# Redesigning a nanobody against a lipocalin: a residue-by-residue notebook

The target is a lipocalin/cytosolic fatty-acid binding domain-containing protein from Cotesia.

Target sequence: MAEAVDCQKPQVELLDLDRYAGTWYTYERSCSDCMNLTKCSRASWSKPDQNGNSTVIISEFSEISFSLSEVTSKAYIEDNKIINKIYVPAVGTVQLEFWILATDYDTYSIVYSCKVDRDKPVIEGVIYTRTRQIDLNMTAIAQNVYNFQKIEMPAMIKVEQENCF

Starting nanobody (VHH), the first incumbent: QVQLVETGGGSVQAGDSLTLSCAASERIFSSYDMGWYRQVPGKEREPVAALKWDDGRTNYADSVEGRFTISRDNAKNTMYLRMSSLKPEDTAVYYCAAFRIYGDFVRFNYWGQGTQVTVSS

Predicted starting complex, target first:
Amino acid sequence: MAEAVDCQKPQVELLDLDRYAGTWYTYERSCSDCMNLTKCSRASWSKPDQNGNSTVIISEFSEISFSLSEVTSKAYIEDNKIINKIYVPAVGTVQLEFWILATDYDTYSIVYSCKVDRDKPVIEGVIYTRTRQIDLNMTAIAQNVYNFQKIEMPAMIKVEQENCF
Amino acid sequence: QVQLVETGGGSVQAGDSLTLSCAASERIFSSYDMGWYRQVPGKEREPVAALKWDDGRTNYADSVEGRFTISRDNAKNTMYLRMSSLKPEDTAVYYCAAFRIYGDFVRFNYWGQGTQVTVSS
């Protein structure tokens, strides 16, 4: 691993937000502080407006609260990076920055985020699919995508997508 | 930085009632989903009761429904679990939890240290 005071910037193509629109289900996600306490995670992207902004509705079922959580956010592209702004009560607006390392728009999307925390890069990742159930080894596909970028894929946990509403 | 502290545990007889309290170090209960879990040594922590931050909806595990009531007092930064008709099988360490989950990247989870409840037959 290179000594990185900064995060690696991946080599990615410009994302077509019009084609990216629709629903993405979380297949796996990294977890730096998680317990496996949510299921049925998904993100629904609007087509971009005339200013290039998409509305992203993020939802999942919490096994702590036994209820559906849903939040509306805004996303746009800046410097080939997705900027996603989410208002979190009592915290304020949280800005997430991530790249789509690879997507075929119709099946999967491999997502990478990296932030420097206490002089160390912290990598987060998510694997999305267009359907809740998929007959592909998405973990292996994502590993190949990360390997091509020469970025170490973070440890992932499987997100439960059965018996969802 | 956020700390949750449970109180109110103890030893009681079957059929008794207890009320557990969970105090937060910061004002979070009006903006975090919250709940109670319990754990018997050697077993996984299991959900008991939950309360949704925005509309106050409650949910209960089947084993406690009708006997336990979760509530909150946002002015006091405190959540409660009133347990009635206690059974020996309710013996466990009880944890309060608060969490905020907004998609795959924005996740905040806070847990208390636990308080022991022992129910004798």

Every structure described here is a model, and whether a replacement strengthened, weakened or left binding unchanged was likewise computed, never measured. Residues are numbered sequentially along each chain.

## A50Q + R57Y + N59T

These three CDR2 replacements, made together in the starting design, were predicted to destabilize the complex, so the incumbent stayed. Ala50 became a longer, polar glutamine, Arg57 exchanged its positive charge for an aromatic ring, and Asn59 became threonine. Neither the starting design nor the variant had a dependable placement on the target, so no contacts can be compared. The result counts against the trio without showing which member did the harm.

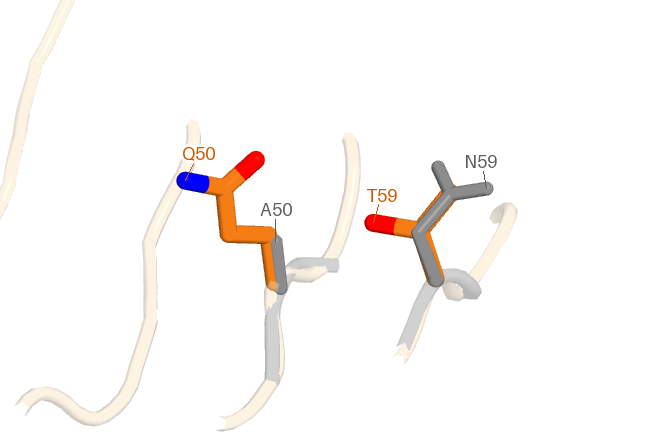
Close-up of A50Q and N59T, with the old binder laid onto the new pose: old side chains are gray, new ones orange, and target residues would be blue, but none is close enough to be drawn. These views use one predicted model apiece and draw its polar contacts as dashes; the text follows the consensus of the predictions, so the two can differ.

## D33H

This single replacement in CDR1 of the starting design was also predicted to destabilize the complex, and the incumbent was kept. The binder's Asp33 is small and negatively charged; histidine is a bulkier ring, usually neutral or partly positive. With no reliable placement before or after, the loss could not be tied to any contact. It does show that position 33 was sensitive to this change on its own.

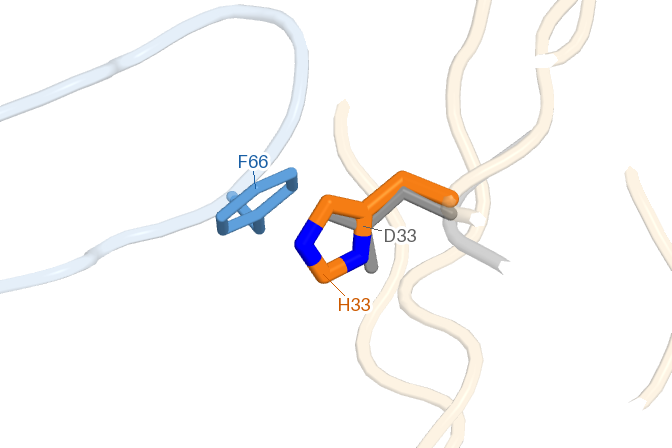
Close-up of D33H, with the old binder laid onto the new pose and the target's Phe66 drawn.

## N59D + Y102P + R107P

One CDR2 replacement and two in CDR3 were combined here, and the complex was predicted to be destabilized; the starting design remained the incumbent. Asn59 gained a negative charge, while Tyr102 lost its aromatic ring and Arg107 its positive charge, both to proline. Proline also restricts the backbone, which can reshape a loop. Again neither model offered trustworthy contacts, so the cause stayed open and the blame could not be divided.

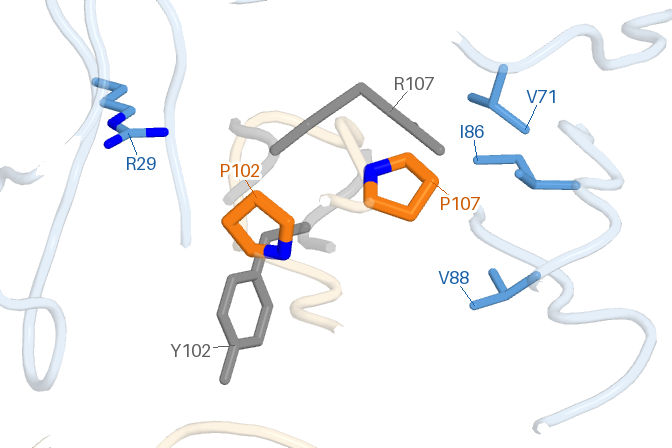
Close-up of Y102P and R107P, with the old binder laid onto the new pose and the target's Arg29, Val71, Ile86 and Val88 drawn.

## R100Y

Replacing Arg100 in CDR3 with tyrosine was predicted to stabilize the complex, and this variant became the new incumbent. The arginine had no dependable contacts in the starting model. Tyr100 lay against the target's Val71, Val88 and Pro89. A likely reason is that an aromatic ring suits this nonpolar surface better than a charged side chain does.

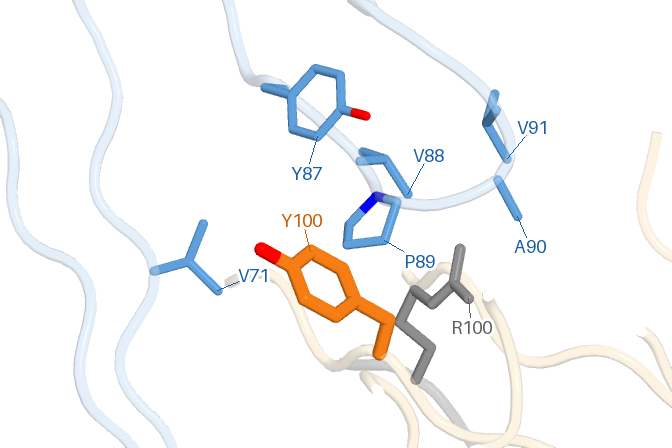
Close-up of R100Y, with the target's Val71, Tyr87, Val88, Pro89, Ala90 and Val91 drawn.

## D104Y + F105Y + R107Y

Three tyrosines placed together in CDR3 were predicted to destabilize the complex by a wide margin, leaving the R100Y design as the incumbent. There, Asp104 formed a salt bridge with the target's Arg29, hydrogen-bonded to Thr26 and Tyr128, and touched Val126. Phe105 lay among Phe98, Val111, Ser113, Glu124, Gly125 and Val126, while Arg107 sat near the like-charged Arg29. The variant had no reliable placement. Losing the charge at 104 and adding a polar hydroxyl at 105 may both have hurt, but they were not separated.

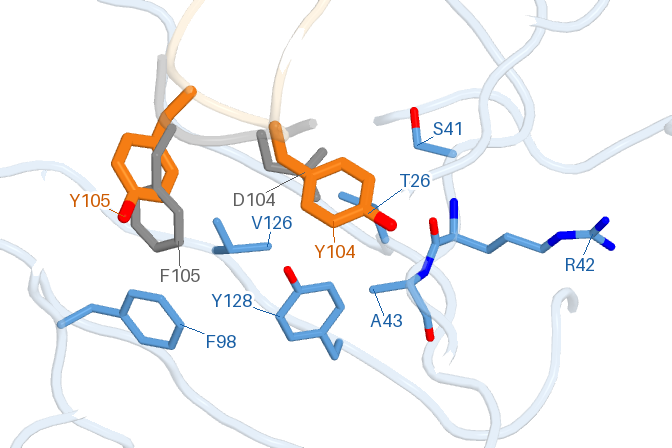
Close-up of D104Y and F105Y, with the target's Thr26, Ser41, Arg42, Ala43, Phe98, Val126 and Tyr128 drawn.

## G103F + D104Q + F105I

This second CDR3 trio, built on the same incumbent, was likewise predicted to destabilize the complex strongly, and it was not carried forward. Gly103 had only grazed the target's Arg29, Ile58 and Glu60; phenylalanine is far larger. Glutamine at 104 kept polarity but gave up the charge that had paired with Arg29. Isoleucine at 105 stayed nonpolar but was no longer aromatic. No dependable placement survived, so the contribution of each replacement is unknown.

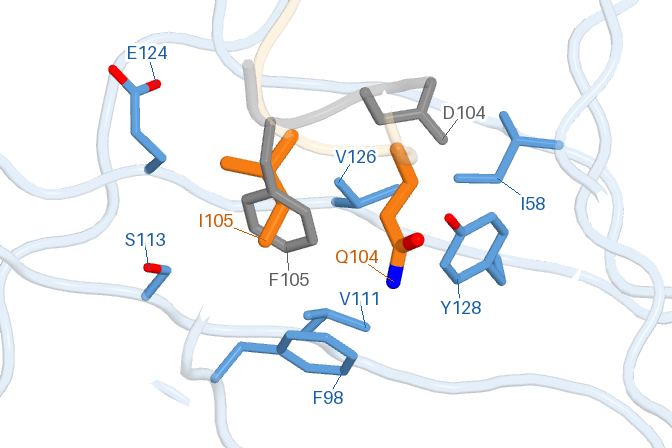
Close-up of D104Q and F105I, with the target's Ile58, Phe98, Val111, Ser113, Glu124, Val126 and Tyr128 drawn.

## Y32H

This lone CDR1 replacement was predicted to destabilize the complex by a large margin, so the incumbent was unchanged. Tyr32 had rested against the target's Pro89, and its side chain had hydrogen-bonded to that residue's backbone. With histidine the model no longer had a reliable placement. The smaller, more polar ring probably replaced tyrosine poorly beside proline.

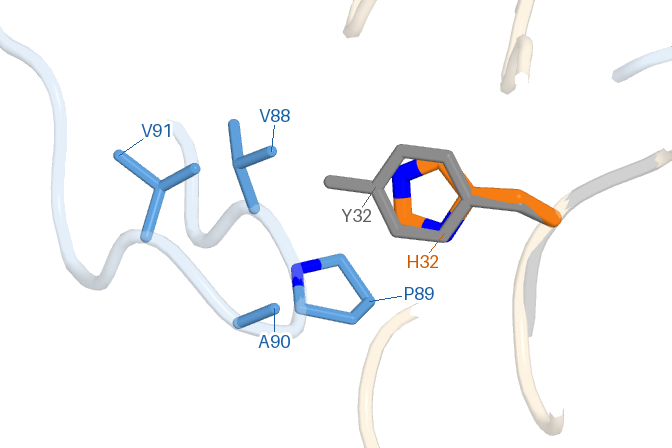
Close-up of Y32H, with the variant laid onto the earlier design's pose and the target's Val88, Pro89, Ala90 and Val91 drawn.

## S31R

Arginine in place of Ser31, also in CDR1, was predicted to destabilize the complex, and the incumbent held. Both side chains touched the target's Pro89, so the direct contact hardly distinguishes them. Elsewhere, the binder's Arg27 lost Ala90 and its Tyr37 lost the target's Leu37, while Glu26 gained Ala90 and Asp104 came near the like-charged Glu60. One plausible reason is that the added charge found no partner beside proline.

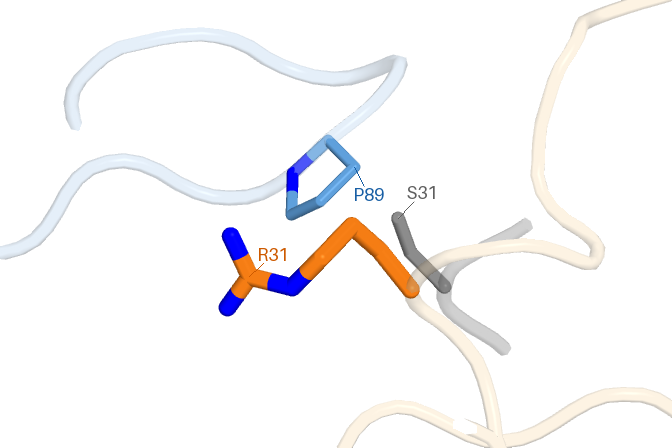
Close-up of S31R, with the target's Pro89 drawn.

## D104P + F108Y + N109I

These three CDR3 replacements together were predicted to stabilize the complex, and the variant became the new incumbent. Proline at 104 gave up the salt bridge and hydrogen bonds of Asp104 but still touched the target's Arg29 and Val126. Tyr108 kept Val88 and exchanged Val94 for Val91. Ile109 met the target's Asp33, where Asn109 had made no steady contact.

Nearby, Tyr102 gained Glu70, Val106 gained Ile86, and Ile101 exchanged Glu60 for Leu37; Tyr37 lost Leu37 and Tyr100 lost Val71. The added nonpolar contacts may have outweighed the lost polar ones, though the three replacements cannot be credited separately.

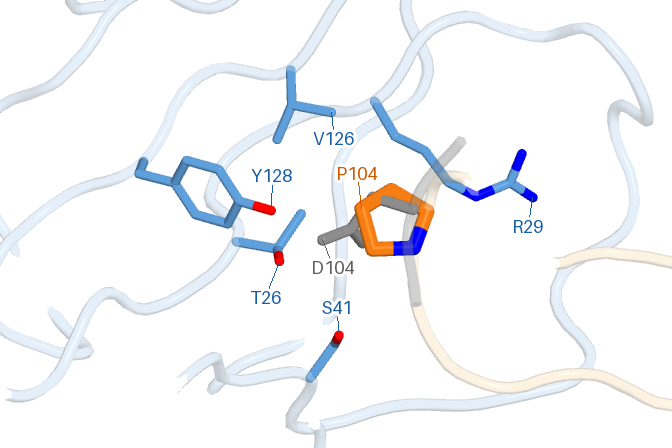
Close-up of D104P, with the target's Thr26, Arg29, Ser41, Val126 and Tyr128 drawn.

## Y102L + P104D + R107N

This CDR3 combination was predicted to destabilize the complex strongly, and the incumbent stayed. Leu102 kept Val71 and gained Val88 but lost the target's Ser69 and Glu70. Asp104 recovered the salt bridge with Arg29 and the hydrogen bonds to Thr26 and Tyr128, yet also sat near the like-charged Glu60. Asn107 lost the salt bridge that Arg107 had made with the target's Asp33 and only skimmed Cys34. Losing that charge pair may have contributed; the polar contacts regained at 104 did not rescue the variant.

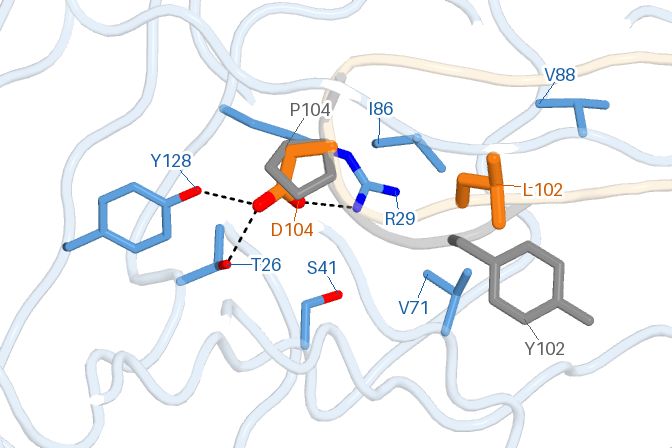
Close-up of P104D and Y102L, with the target's Thr26, Arg29, Ser41, Val71, Ile86, Val88 and Tyr128 drawn.

## Y100F + G103F + P104F

Three phenylalanines in CDR3 were predicted to destabilize the complex by a large margin, and the incumbent was retained. Phe100 kept Val88 and Pro89 and even regained Val71. Phe103 reached Ile58, Asn84, Ile86 and Leu96, but the hydrogen bond from Gly103's backbone to Glu60 was gone. Phe104 exchanged Arg29 and Val126 for Tyr128.

The whole binder shifted, and Phe99 lost the target's Leu37. The added bulk may have forced that shift, so new nonpolar contacts alone were not enough.

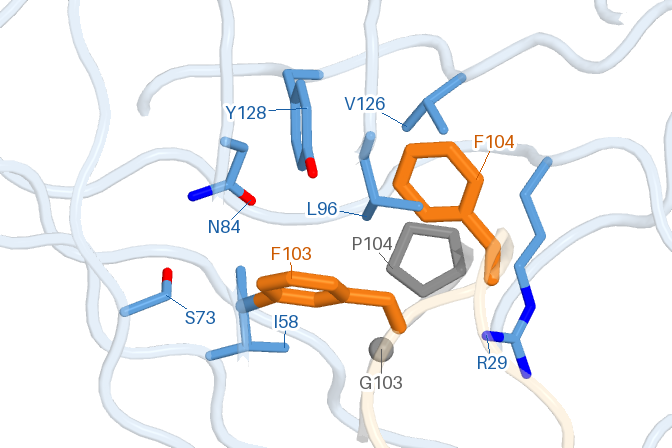
Close-up of P104F and G103F, with the target's Arg29, Ile58, Ser73, Asn84, Leu96, Val126 and Tyr128 drawn.

## K52S

Serine in place of Lys52 in CDR2 was predicted to leave the stability of the complex about the same, so the incumbent was kept. Lys52 had lain against the target's Ser65 and Ser67, whereas the shorter Ser52 just reached Ser65. The lysine had no charge partner there, which may be why shortening it cost so little.

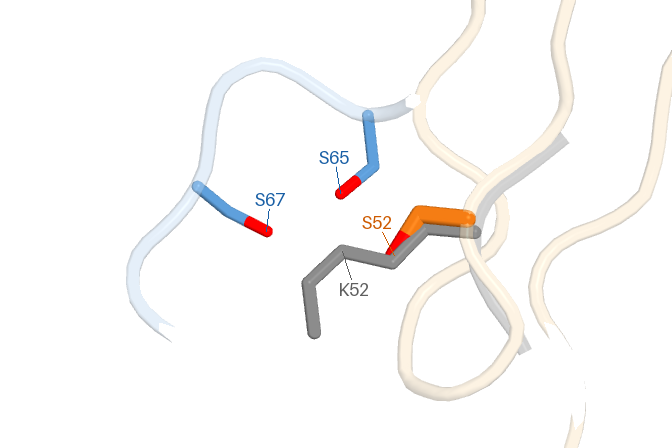
Close-up of K52S, with the target's Ser65 and Ser67 drawn.

## R27N

Asparagine in place of Arg27 in CDR1 was predicted to stabilize the complex, making this variant the new incumbent. Arg27 had rested against the target's Pro89 and Ala90; Asn27 made no steady contact at all. The gain therefore came despite lost contact. Perhaps a charged side chain gained little from this nonpolar spot, and a smaller, neutral one suited it better.

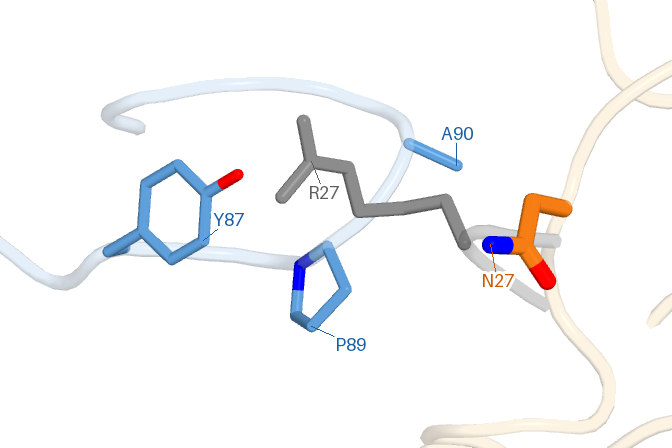
Close-up of R27N, with the target's Tyr87, Pro89 and Ala90 drawn.

## P104Q

Glutamine in place of Pro104 in CDR3 was predicted to destabilize the complex, so the incumbent stood. Gln104 still touched the target's Arg29 and Val126 and added hydrogen bonds to Arg29, Ser30 and Glu124. Phe105 gained Ser113, while Arg107 no longer touched Arg29. The contact list looks richer and does not explain the loss; one possibility is that burying a polar, flexible side chain cost more than its bonds returned.

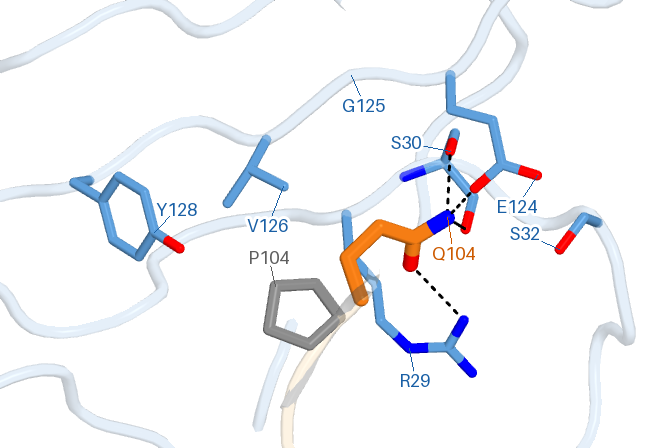
Close-up of P104Q, with the target's Arg29, Ser30, Ser32, Glu124, Gly125, Val126 and Tyr128 drawn.

## I28F + K52Y + N59S

This set, one replacement in CDR1 and two in CDR2, was predicted to destabilize the complex strongly and was not adopted. Ile28 had only brushed the target's Ala90, Lys52 had touched Ser65 and Ser67, and Asn59 had lain against Phe66. The variant had no reliable placement. Tyrosine's bulk at 52 and serine's shorter reach at 59 are both possible causes, but nothing here separates them.

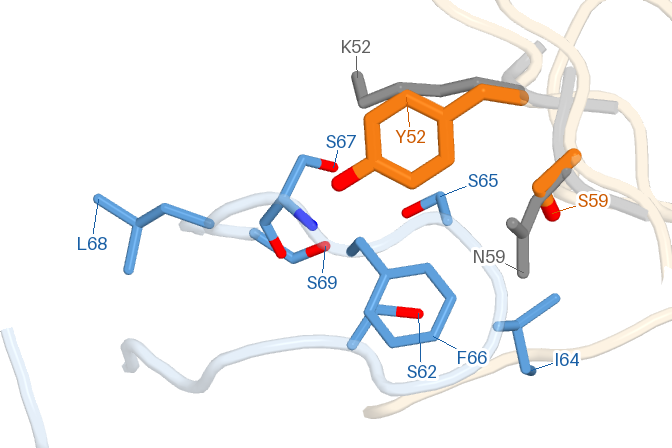
Close-up of K52Y and N59S, with the variant laid onto the earlier design's pose and the target's Ser62, Ile64, Ser65, Phe66, Ser67, Leu68 and Ser69 drawn.

## The overall best design

The best design was the R27N variant, which also carried R100Y, D104P, F108Y and N109I. It was predicted to stabilize the complex by a large margin relative to the starting nanobody, with moderate confidence in its modelled interface.

Final sequence: QVQLVETGGGSVQAGDSLTLSCAASENIFSSYDMGWYRQVPGKEREPVAALKWDDGRTNYADSVEGRFTISRDNAKNTMYLRMSSLKPEDTAVYYCAAFYIYGPFVRYIYWGQGTQVTVSS

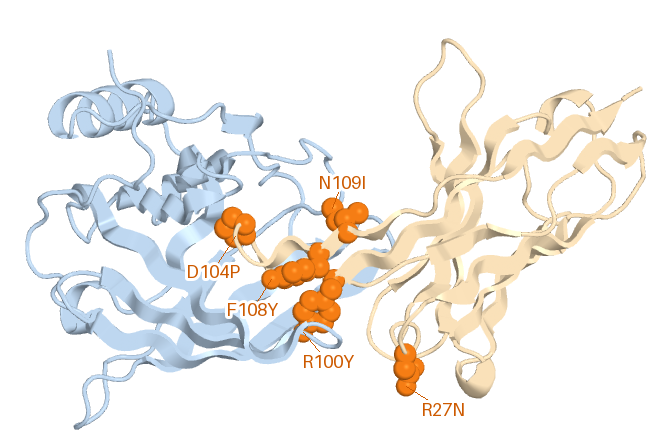
The whole final complex, with the target in pale blue, the binder in pale orange, and the side chains that differ from the start shown as orange spheres.

## What this target wants from a binder

The predictions favor a CDR3-led interface supported by CDR1. At position 100, an aromatic tyrosine suits the target's Val88 and Pro89 better than arginine. Position 104 favors proline over glutamine, and extra hydrogen bonds there did not guarantee a better result. Phe105 fills a largely nonpolar site, and both combinations that altered it fared much worse. Arg107 pairs with the target's Asp33; every combination that removed it lost, though never in isolation. Tyr108 and Ile109 arrived with Pro104, so their separate value is unknown.

Around the target's Pro89, the predictions favor keeping Tyr32 and a small Ser31, with neutral Asn27 nearby; arginine was worse at both 27 and 31. The binder's Asp33, which hydrogen-bonds to the target's Ser65 in the final model, also seems worth keeping. In CDR2, position 52 tolerates lysine or serine, while Asn59 is best left alone, with the caution that it was only ever changed alongside other residues.

What to avoid, on these predictions, is unpaired charge beside Pro89 and Ala90, and clusters of bulky aromatics at 103 to 105. A longer list of contacts is not by itself a sign of a better design.